User: The target is the bacterial ribosomal protein S18 acetylase RimI: MSGNPAAVTLEIVDFEDHRAARLRDLLTDELLARYATAEEPHLSEAAQKALSVPPQDFIANVLVLNTVGEAIGHGALRRLNGEWEVKRVISDPAARGMGAATVLMAELERIAASAGARRVILQTGGKQPEAEAFYRKLGYRQIPTYPPYEHSIPSSICFAKELQPMEDRLPSILGQE
The starting design is this minibinder: QKYKVNPDGHSLQEAKPALDYLIEQLRKAKANPKGKNAAKKIKKYKRLIRILAKKFGLDLEKYKDDL

The predicted pose of the binder on its target:
């Protein structure tokens, strides 16, 4: 946020939004670059199934737009086994340092809380240490790996964050501490 | 749709549920006027509603009878 003279804009979009789809493709390319090897160029069938999310299971898809209206971040929220799970979080590398991922996470958490969630969960891979540090900085704490990742991607690192009730959030919203 | 996030990280999407919550608390306090600190609660919630509306540009006309 520091150094950016204007606030970012958020947009709730359909799963099929072409900007969201492009950012999801960018995320896929980045993950393949981290995890694929010449010996193991593909994820196992179980891992592919665990990471696959039918589009209709997403209850919110969010874009972060910069001051000229370009999409620089994306993330989504779904229900999973009675939980509220954040998925597909990506920030455009060219916009790194603008706080897009922080604003995105806050909005996904707000949407979940407004829908009645008491916490939010998420999964990340073992080769994403910058993501782990980011989630910990935002107040996420590691939890046991949960289905479907518990068995299909046992190297997963899973996190949860307890959401504040409205009464506790009011001072910040109002600007009164 | 599209909405701006204020420099403090809050947006109109947060303001609407906050307003609904504050209005509900105000109405509860008015419905129990013999409750402990009812008058103080009514004054508090009216003040907070006005602060919220000013910060986010909310229209309070439909709540004029509450305020």
């Amino acid at each position: 946020m520091s150094g950016n003279p204007a606030a970012v804009t958020l947009e709730i979009v359909d799963f099929e939004d072409h900007r969201a789809a492009r950012l999801r493709d960018l995320l896929t390319d980045e993950l393949l670059a981290r995890y694929a090897t010449a010996e193991e160029p593909h994820l196992s069938e179980a891992a592919q199934k665990a990471l696959s999310v039918p589009p209709q299971d997403f209850i919110a898809n969010v874009l972060v737009l910069n001051t000229v209206g370009e999409a620089i971040g994306h993330g989504a929220l779904r229900r999973l086994n009675g939980e509220w799970e954040v998925k597909r979080v990506i920030s455009d590398p060219a916009a790194r340092g603008m706080g897009a991922a922080t604003v995105l996470m806050a909005e996904l958490e707000r949407i979940a809380a407004s829908a009645g969630a008491r916490r939010v969960i998420l999964q990340t891979g073992g080769k994403q240490p910058e993501a782990e540090a980011f989630y910990r900085k935002l107040g996420y704490r590691q939890i046991p790996t949960y289905p479907p990742y518990e068995h299909s991607i046992p190297s997963s690192i899973c996190f949860a964050k307890e959401l504040q009730p409205m009464e506790d959030r009011l001072p910040s919203i109002l600007g009164q501490e | 749709q599209k909405y701006k996030v204020n420099p403090d990280g809050h947006s109109l999407q947060e303001a609407k549920p906050a307003l609904d919550y504050l209005i509900e608390q105000l109405r509860k306090a008015k419905a129990n006027p013999k409750g402990k600190n009812a008058a103080k609660k009514i004054k508090k919630y009216k003040r907070l509603i006005r602060i919220l509306a000013k910060k986010f540009g909310l229209d309070l006309e439909k709540y004029k009878d509450d305020l």
How does it sit?

Reply: The structures and outcomes here all come from computation, not from experiment. The binder's Gln1, Tyr3 and Val5 form backbone hydrogen bonds with the target's Ile12, Leu10 and Val8, pairing with its strand. The binder's first helix lies against target Arg110 and the helical stretch from Met166 to Ile173, while its second helix meets Ile173 and Leu174. From a loop, the binder's His10 hydrogen bonds to target Ser172.

User: What does A18Y do?

Reply: Predicted binding is reduced. Ala18, in the binder's first helix, nestles against target Met166 and Ile173. With tyrosine there is no reliable placement of the binder, probably because the ring is too large for that space.

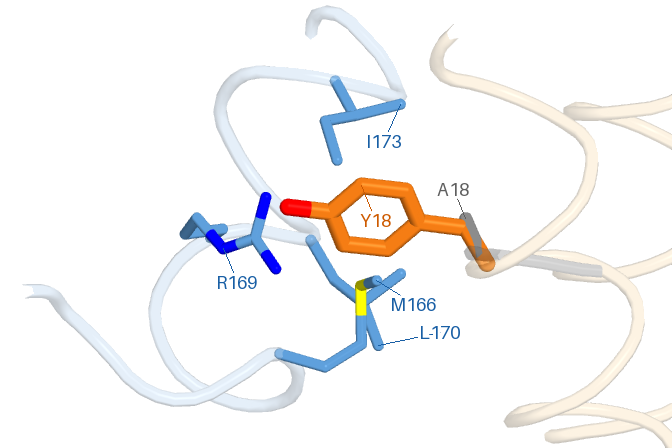
A18Y overlaid on the earlier pose near Met166 and Ile173, with the old side chain gray, the new one orange and target residues blue. In every panel, a dashed line is a polar contact in that particular model; some don't hold up in repeat predictions, and the text doesn't count them.

User: And R47N?

Reply: Predicted binding is essentially unchanged. Neither arginine nor asparagine makes a lasting target contact from this spot in the second helix. The starting design remains the parent sequence.

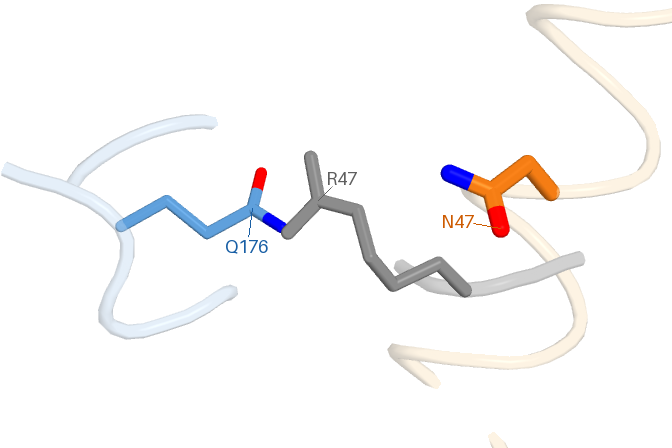
R47N with the target's Gln176.

User: What about E14K?

Reply: The modelled interaction gets weaker. Glu14, in the first helix, rests against target Arg110 and Ile173, whereas the lysine variant has no dependable pose. Putting a positive charge beside an arginine plausibly causes repulsion.

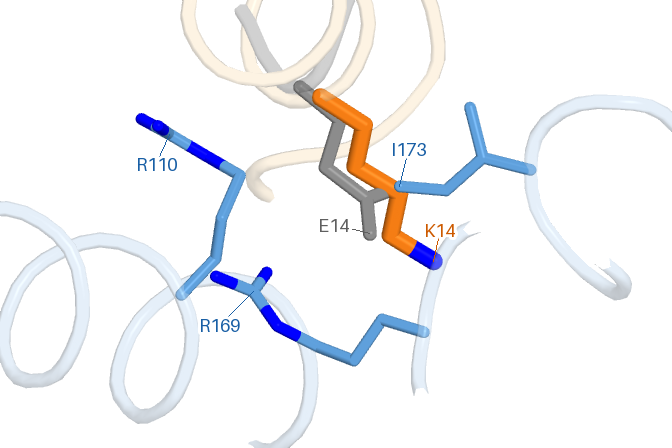
E14K overlaid on the earlier pose, with target Arg110, Arg169 and Ile173.

User: How do P17D and I51R fare together?

Reply: They are predicted to boost binding greatly. In the first helix, Pro17 only grazes the target, but Asp17 forms a salt bridge with its Arg110. In the second, Ile51 hardly reaches target Leu174, while the longer Arg51 lies along Leu174 and Gln176. Removing a proline may also steady the helix. Either replacement could drive the gain, and both enter the parent sequence.

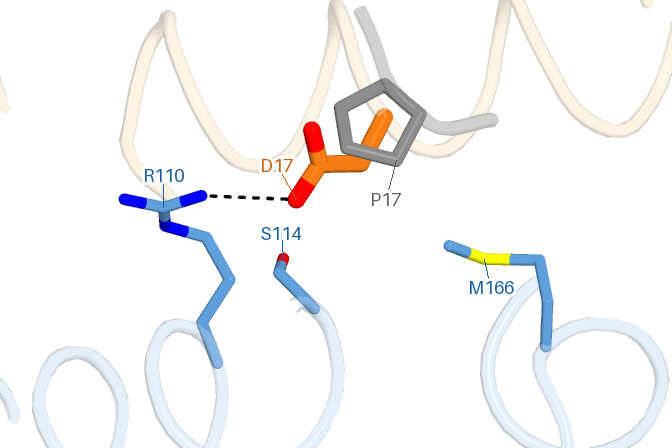
P17D with target Arg110, Ser114 and Met166.

User: What happens with R51Y?

Reply: It is predicted to destabilize the complex severely. Tyr51 still touches target Leu174 and hydrogen bonds to its backbone, but lacks arginine's contact with Gln176. The binder's Tyr21 also loses its hydrogen bond to target Glu167. A long, flexible side chain seems to suit the target's tail better than a rigid ring, so Arg51 stays.

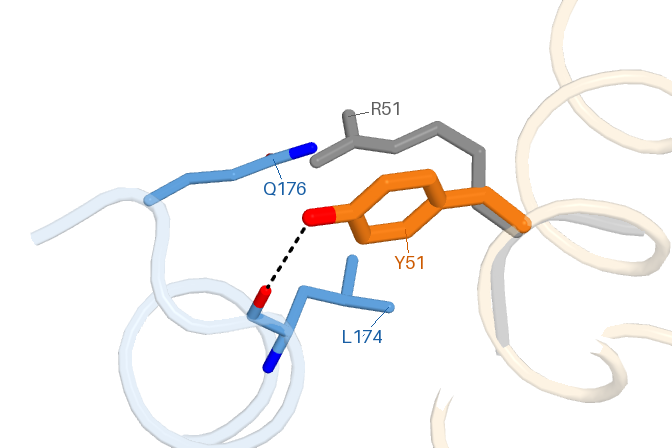
R51Y with target Leu174 and Gln176, the old binder overlaid on the new pose.

User: And A18V with F56Y?

Reply: This pair is predicted to diminish binding. Val18 touches target Ile173 as well as Met166, and Tyr56, in the second helix, adds a hydrogen bond to the Ile173 backbone. However, the binder's Tyr21 loses target Leu170, and its Arg51 loses Gln176. Added bulk may nudge the helices out of place, though the two effects cannot be separated.

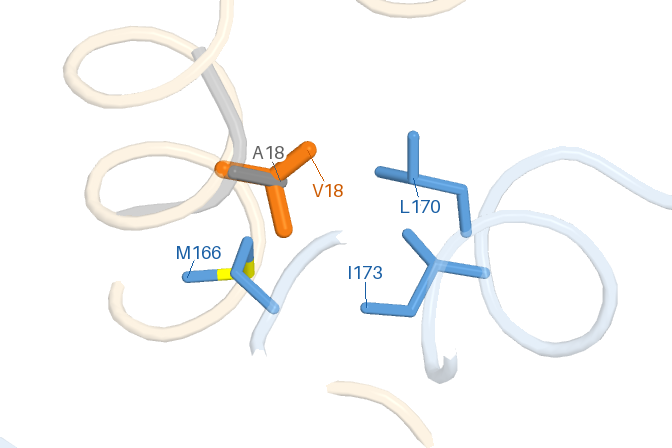
A18V with target Met166, Leu170 and Ile173.

User: What does Q13M do?

Reply: Predicted binding is improved. Both side chains lean on target Arg110 from the first helix, and methionine may better suit the nonpolar stem of that arginine. The binder's Arg51 also trades its contact with target Gln176 for a hydrogen bond to the Gly175 backbone. Met13 joins the parent sequence.

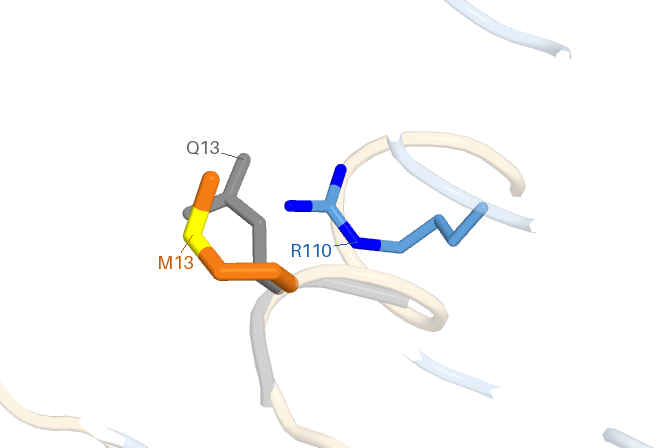
Q13M with the target's Arg110.

User: How about E14D with L22P?

Reply: The modelled interaction gets much weaker, and no credible pose emerges. In the parent sequence, Glu14 forms a salt bridge with target Arg169 and touches Ile173, while Leu22 covers target Leu170. Aspartate keeps the charge but shortens the reach, and proline could disrupt the first helix. Either might be responsible.

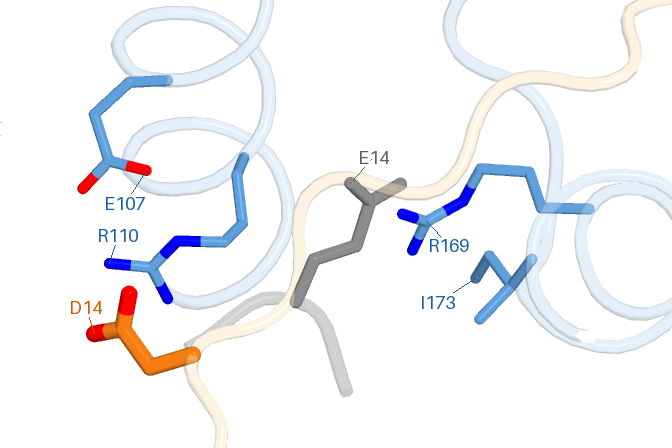
E14D overlaid on the earlier pose, with target Arg110, Arg169 and Ile173.

User: And Q1E with L52Y?

Reply: Predicted binding is sharply reduced, leaving the binder's position uncertain. Gln1 bonds to target Ile12 through its backbone, which glutamate could also do. Leu52, in the second helix, sits against target Leu174, where tyrosine may be too bulky. That makes L52Y the likelier cause, but only by inference.

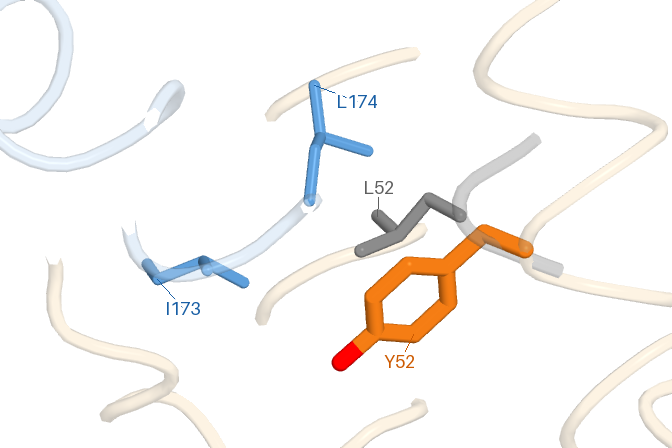
L52Y overlaid on the earlier pose, with target Ile173 and Leu174.

User: What comes of H10Y with L22Y?

Reply: The pair is predicted to destabilize the complex greatly, and the model finds no convincing arrangement. His10 hydrogen bonds to both the backbone and side chain of target Ser172, and Leu22 makes a hydrophobic contact with target Leu170. Larger rings could upset either fit.

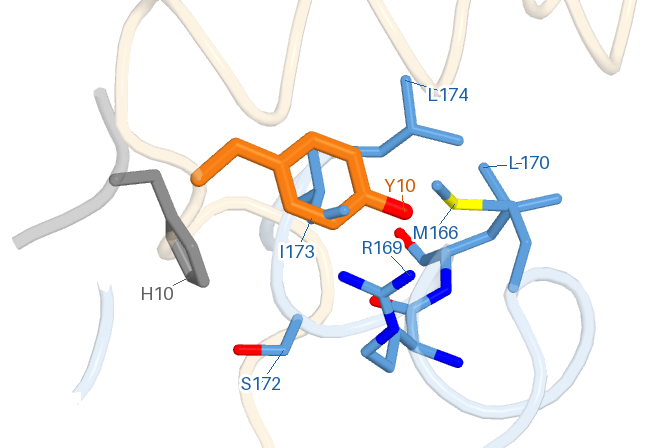
H10Y overlaid on the earlier pose, with target residues including Ser172 and Ile173.

User: What about K4V with H10K?

Reply: The modelled interaction gets far weaker. Strand position 4 only skims target Val8 and Thr9 with either side chain. Lys10, however, holds no lasting contact, giving up histidine's grip on target Ser172 and Ile173. That loss is the more likely explanation, although the binder's Lys2, Val5 and Arg51 shed contacts too.

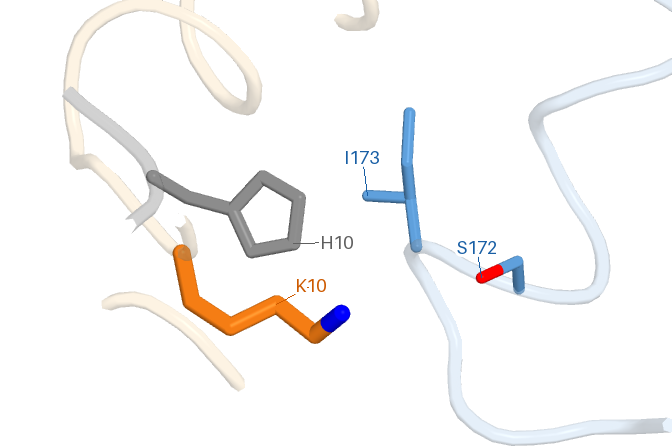
H10K with target Ser172 and Ile173.

User: And M13L with L48Q?

Reply: These are predicted to stabilize the complex. Leu13 keeps methionine's contact with target Arg110 and adds Glu107. In the second helix, Gln48 settles against target Leu174, which Leu48 only brushes in the parent sequence. The binder's Arg51 also gains a hydrogen bond to the Leu174 backbone and regains Gln176. Closer fit at either site could explain the gain, and both replacements are carried forward.

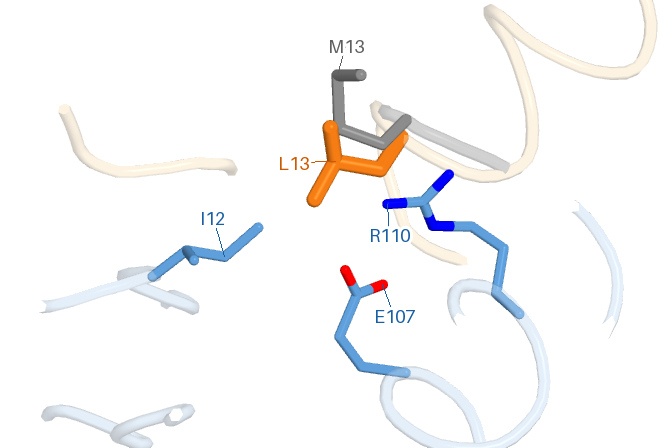
M13L with target Ile12, Glu107 and Arg110.

User: How do N6R and K55R fare?

Reply: Predicted binding stays about level. Loop position 6 has no stable target contact before or after. In the second helix, Arg55 preserves lysine's hydrogen bond to the backbone of target Ile173 and adds contact with Leu174, suggesting that either long, basic side chain serves. The parent sequence is kept.

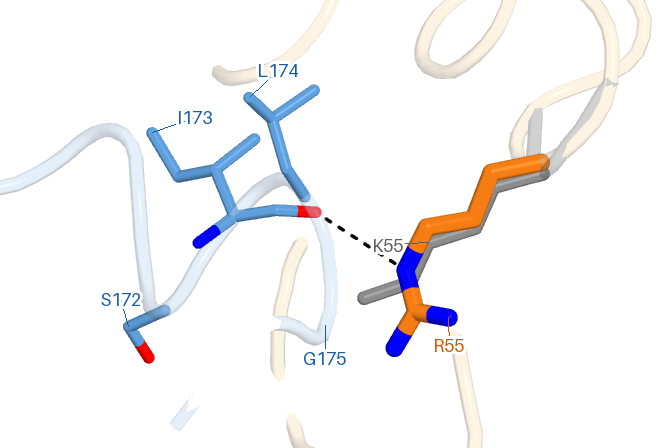
K55R with target Ser172, Ile173, Leu174 and Gly175.

User: What do K2Y and Q48L do?

Reply: They are predicted to diminish binding substantially. Lys2 lies across target Glu11 and Leu65, while Tyr2 leaves both for Ala7. Returning to Leu48 loosens the contact with target Leu174. Since earlier parent sequences tolerate Leu48, losing the lysine beside an acidic residue is the stronger suspect, though it is not isolated.

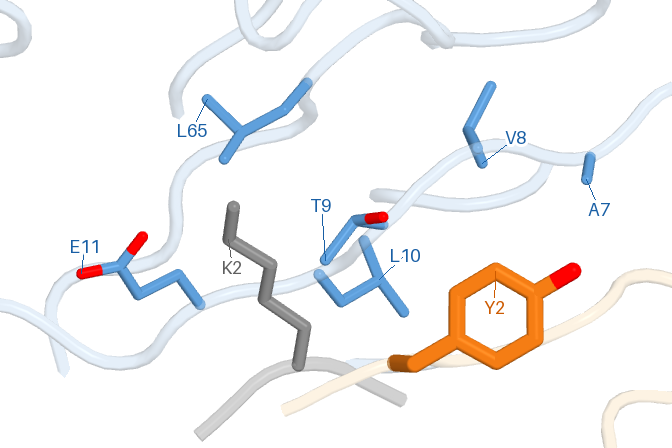
K2Y with target residues including Ala7, Glu11 and Leu65.

User: And H10Y alone?

Reply: Predicted binding is greatly reduced. Tyr10 abandons target Ser172 and Ile173, instead touching Ala106 and Arg110 and hydrogen bonding to the Ala106 backbone. The binder's Leu13 also loses target Arg110. These new contacts apparently cannot replace the anchoring that the compact histidine provides.

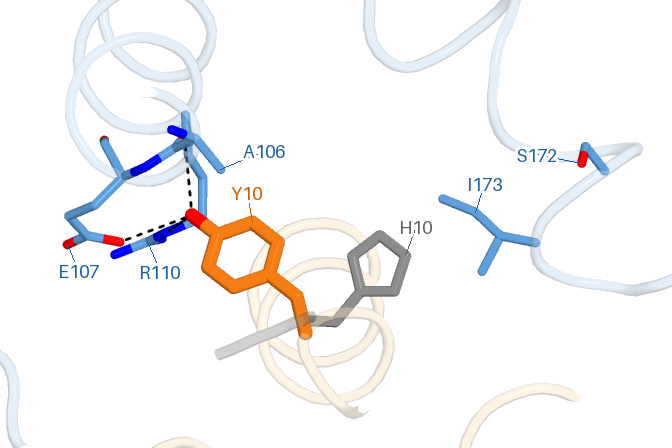
H10Y with target Ala106, Arg110, Ser172 and Ile173.

User: What about A18P with L52Y?

Reply: The modelled interaction gets much weaker, with no trustworthy pose. Ala18 fits against target Met166 and Ile173, and Leu52 against Leu174. Proline may distort the first helix, and tyrosine may crowd the second. L52Y appears in an earlier setback too, but again has a partner, so its share is unknown.

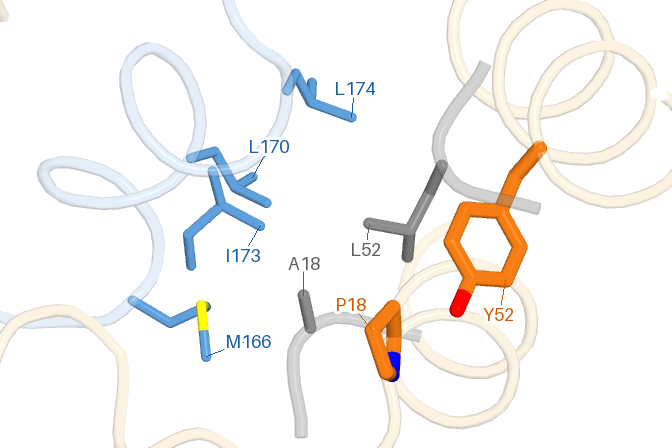
A18P and L52Y overlaid on the earlier pose, with target Met166, Leu170, Ile173 and Leu174.

User: And Y3E with K55F?

Reply: They are predicted to destabilize the complex markedly, and the binder has no well-defined placement. Tyr3 pairs with target Leu10 through its backbone, and glutamate is less suited to a strand. Phenylalanine's side chain cannot supply a hydrogen bond like that from Lys55 to the target's Ile173 backbone. Both could contribute.

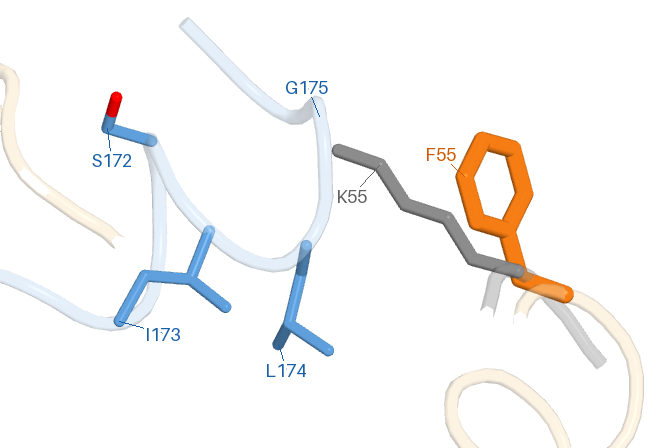
K55F overlaid on the earlier pose, with target Ser172, Ile173, Leu174 and Gly175.

User: Which design is best overall?

Reply: The parent sequence carrying Q13L, P17D, L48Q and I51R has far stronger predicted binding than the start, with a confidently modelled interface.
Its sequence is: QKYKVNPDGHSLLEAKDALDYLIEQLRKAKANPKGKNAAKKIKKYKRQIRRLAKKFGLDLEKYKDDL

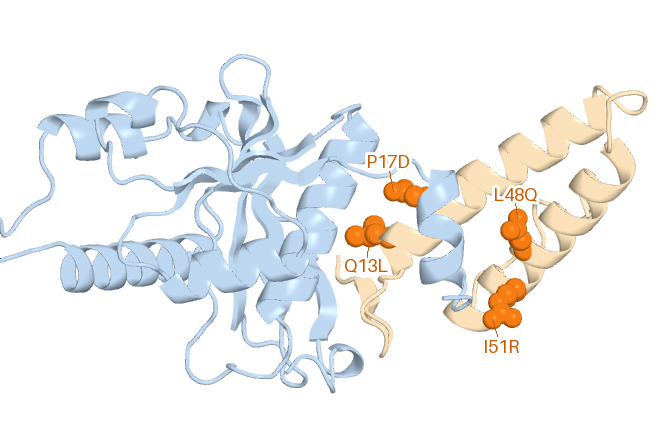
The whole final complex, with the target pale blue, the binder pale orange and side chains that differ from the start as orange spheres.

User: What does this target want from a binder?

Reply: The predictions favor a binder that pairs with the target's strand while enclosing its C-terminal helix. Along the strand, they favor the binder's Lys2 beside target Glu11, with Tyr3 and Val5 at Leu10. Around target Arg110, they favor a nonpolar side chain at binder position 13 and acidic ones at 14 and 17.

At the C-terminal helix, the modelled interface relies on the binder's His10 bonding to target Ser172, and on a small Ala18 with Tyr21, Leu22, Leu52 and Phe56 covering target Met166, Leu170, Ile173 and Leu174. The binder's Gln48 adds contact there, while Arg51 and a lysine or arginine at 55 offer hydrogen bonds to the target's backbone.

The clearest things to avoid are tyrosine at binder positions 10, 18 or 51 and lysine at 14. Prolines in the first helix and added bulk at 22 or 52 also look unfavorable, though that evidence comes only from paired replacements.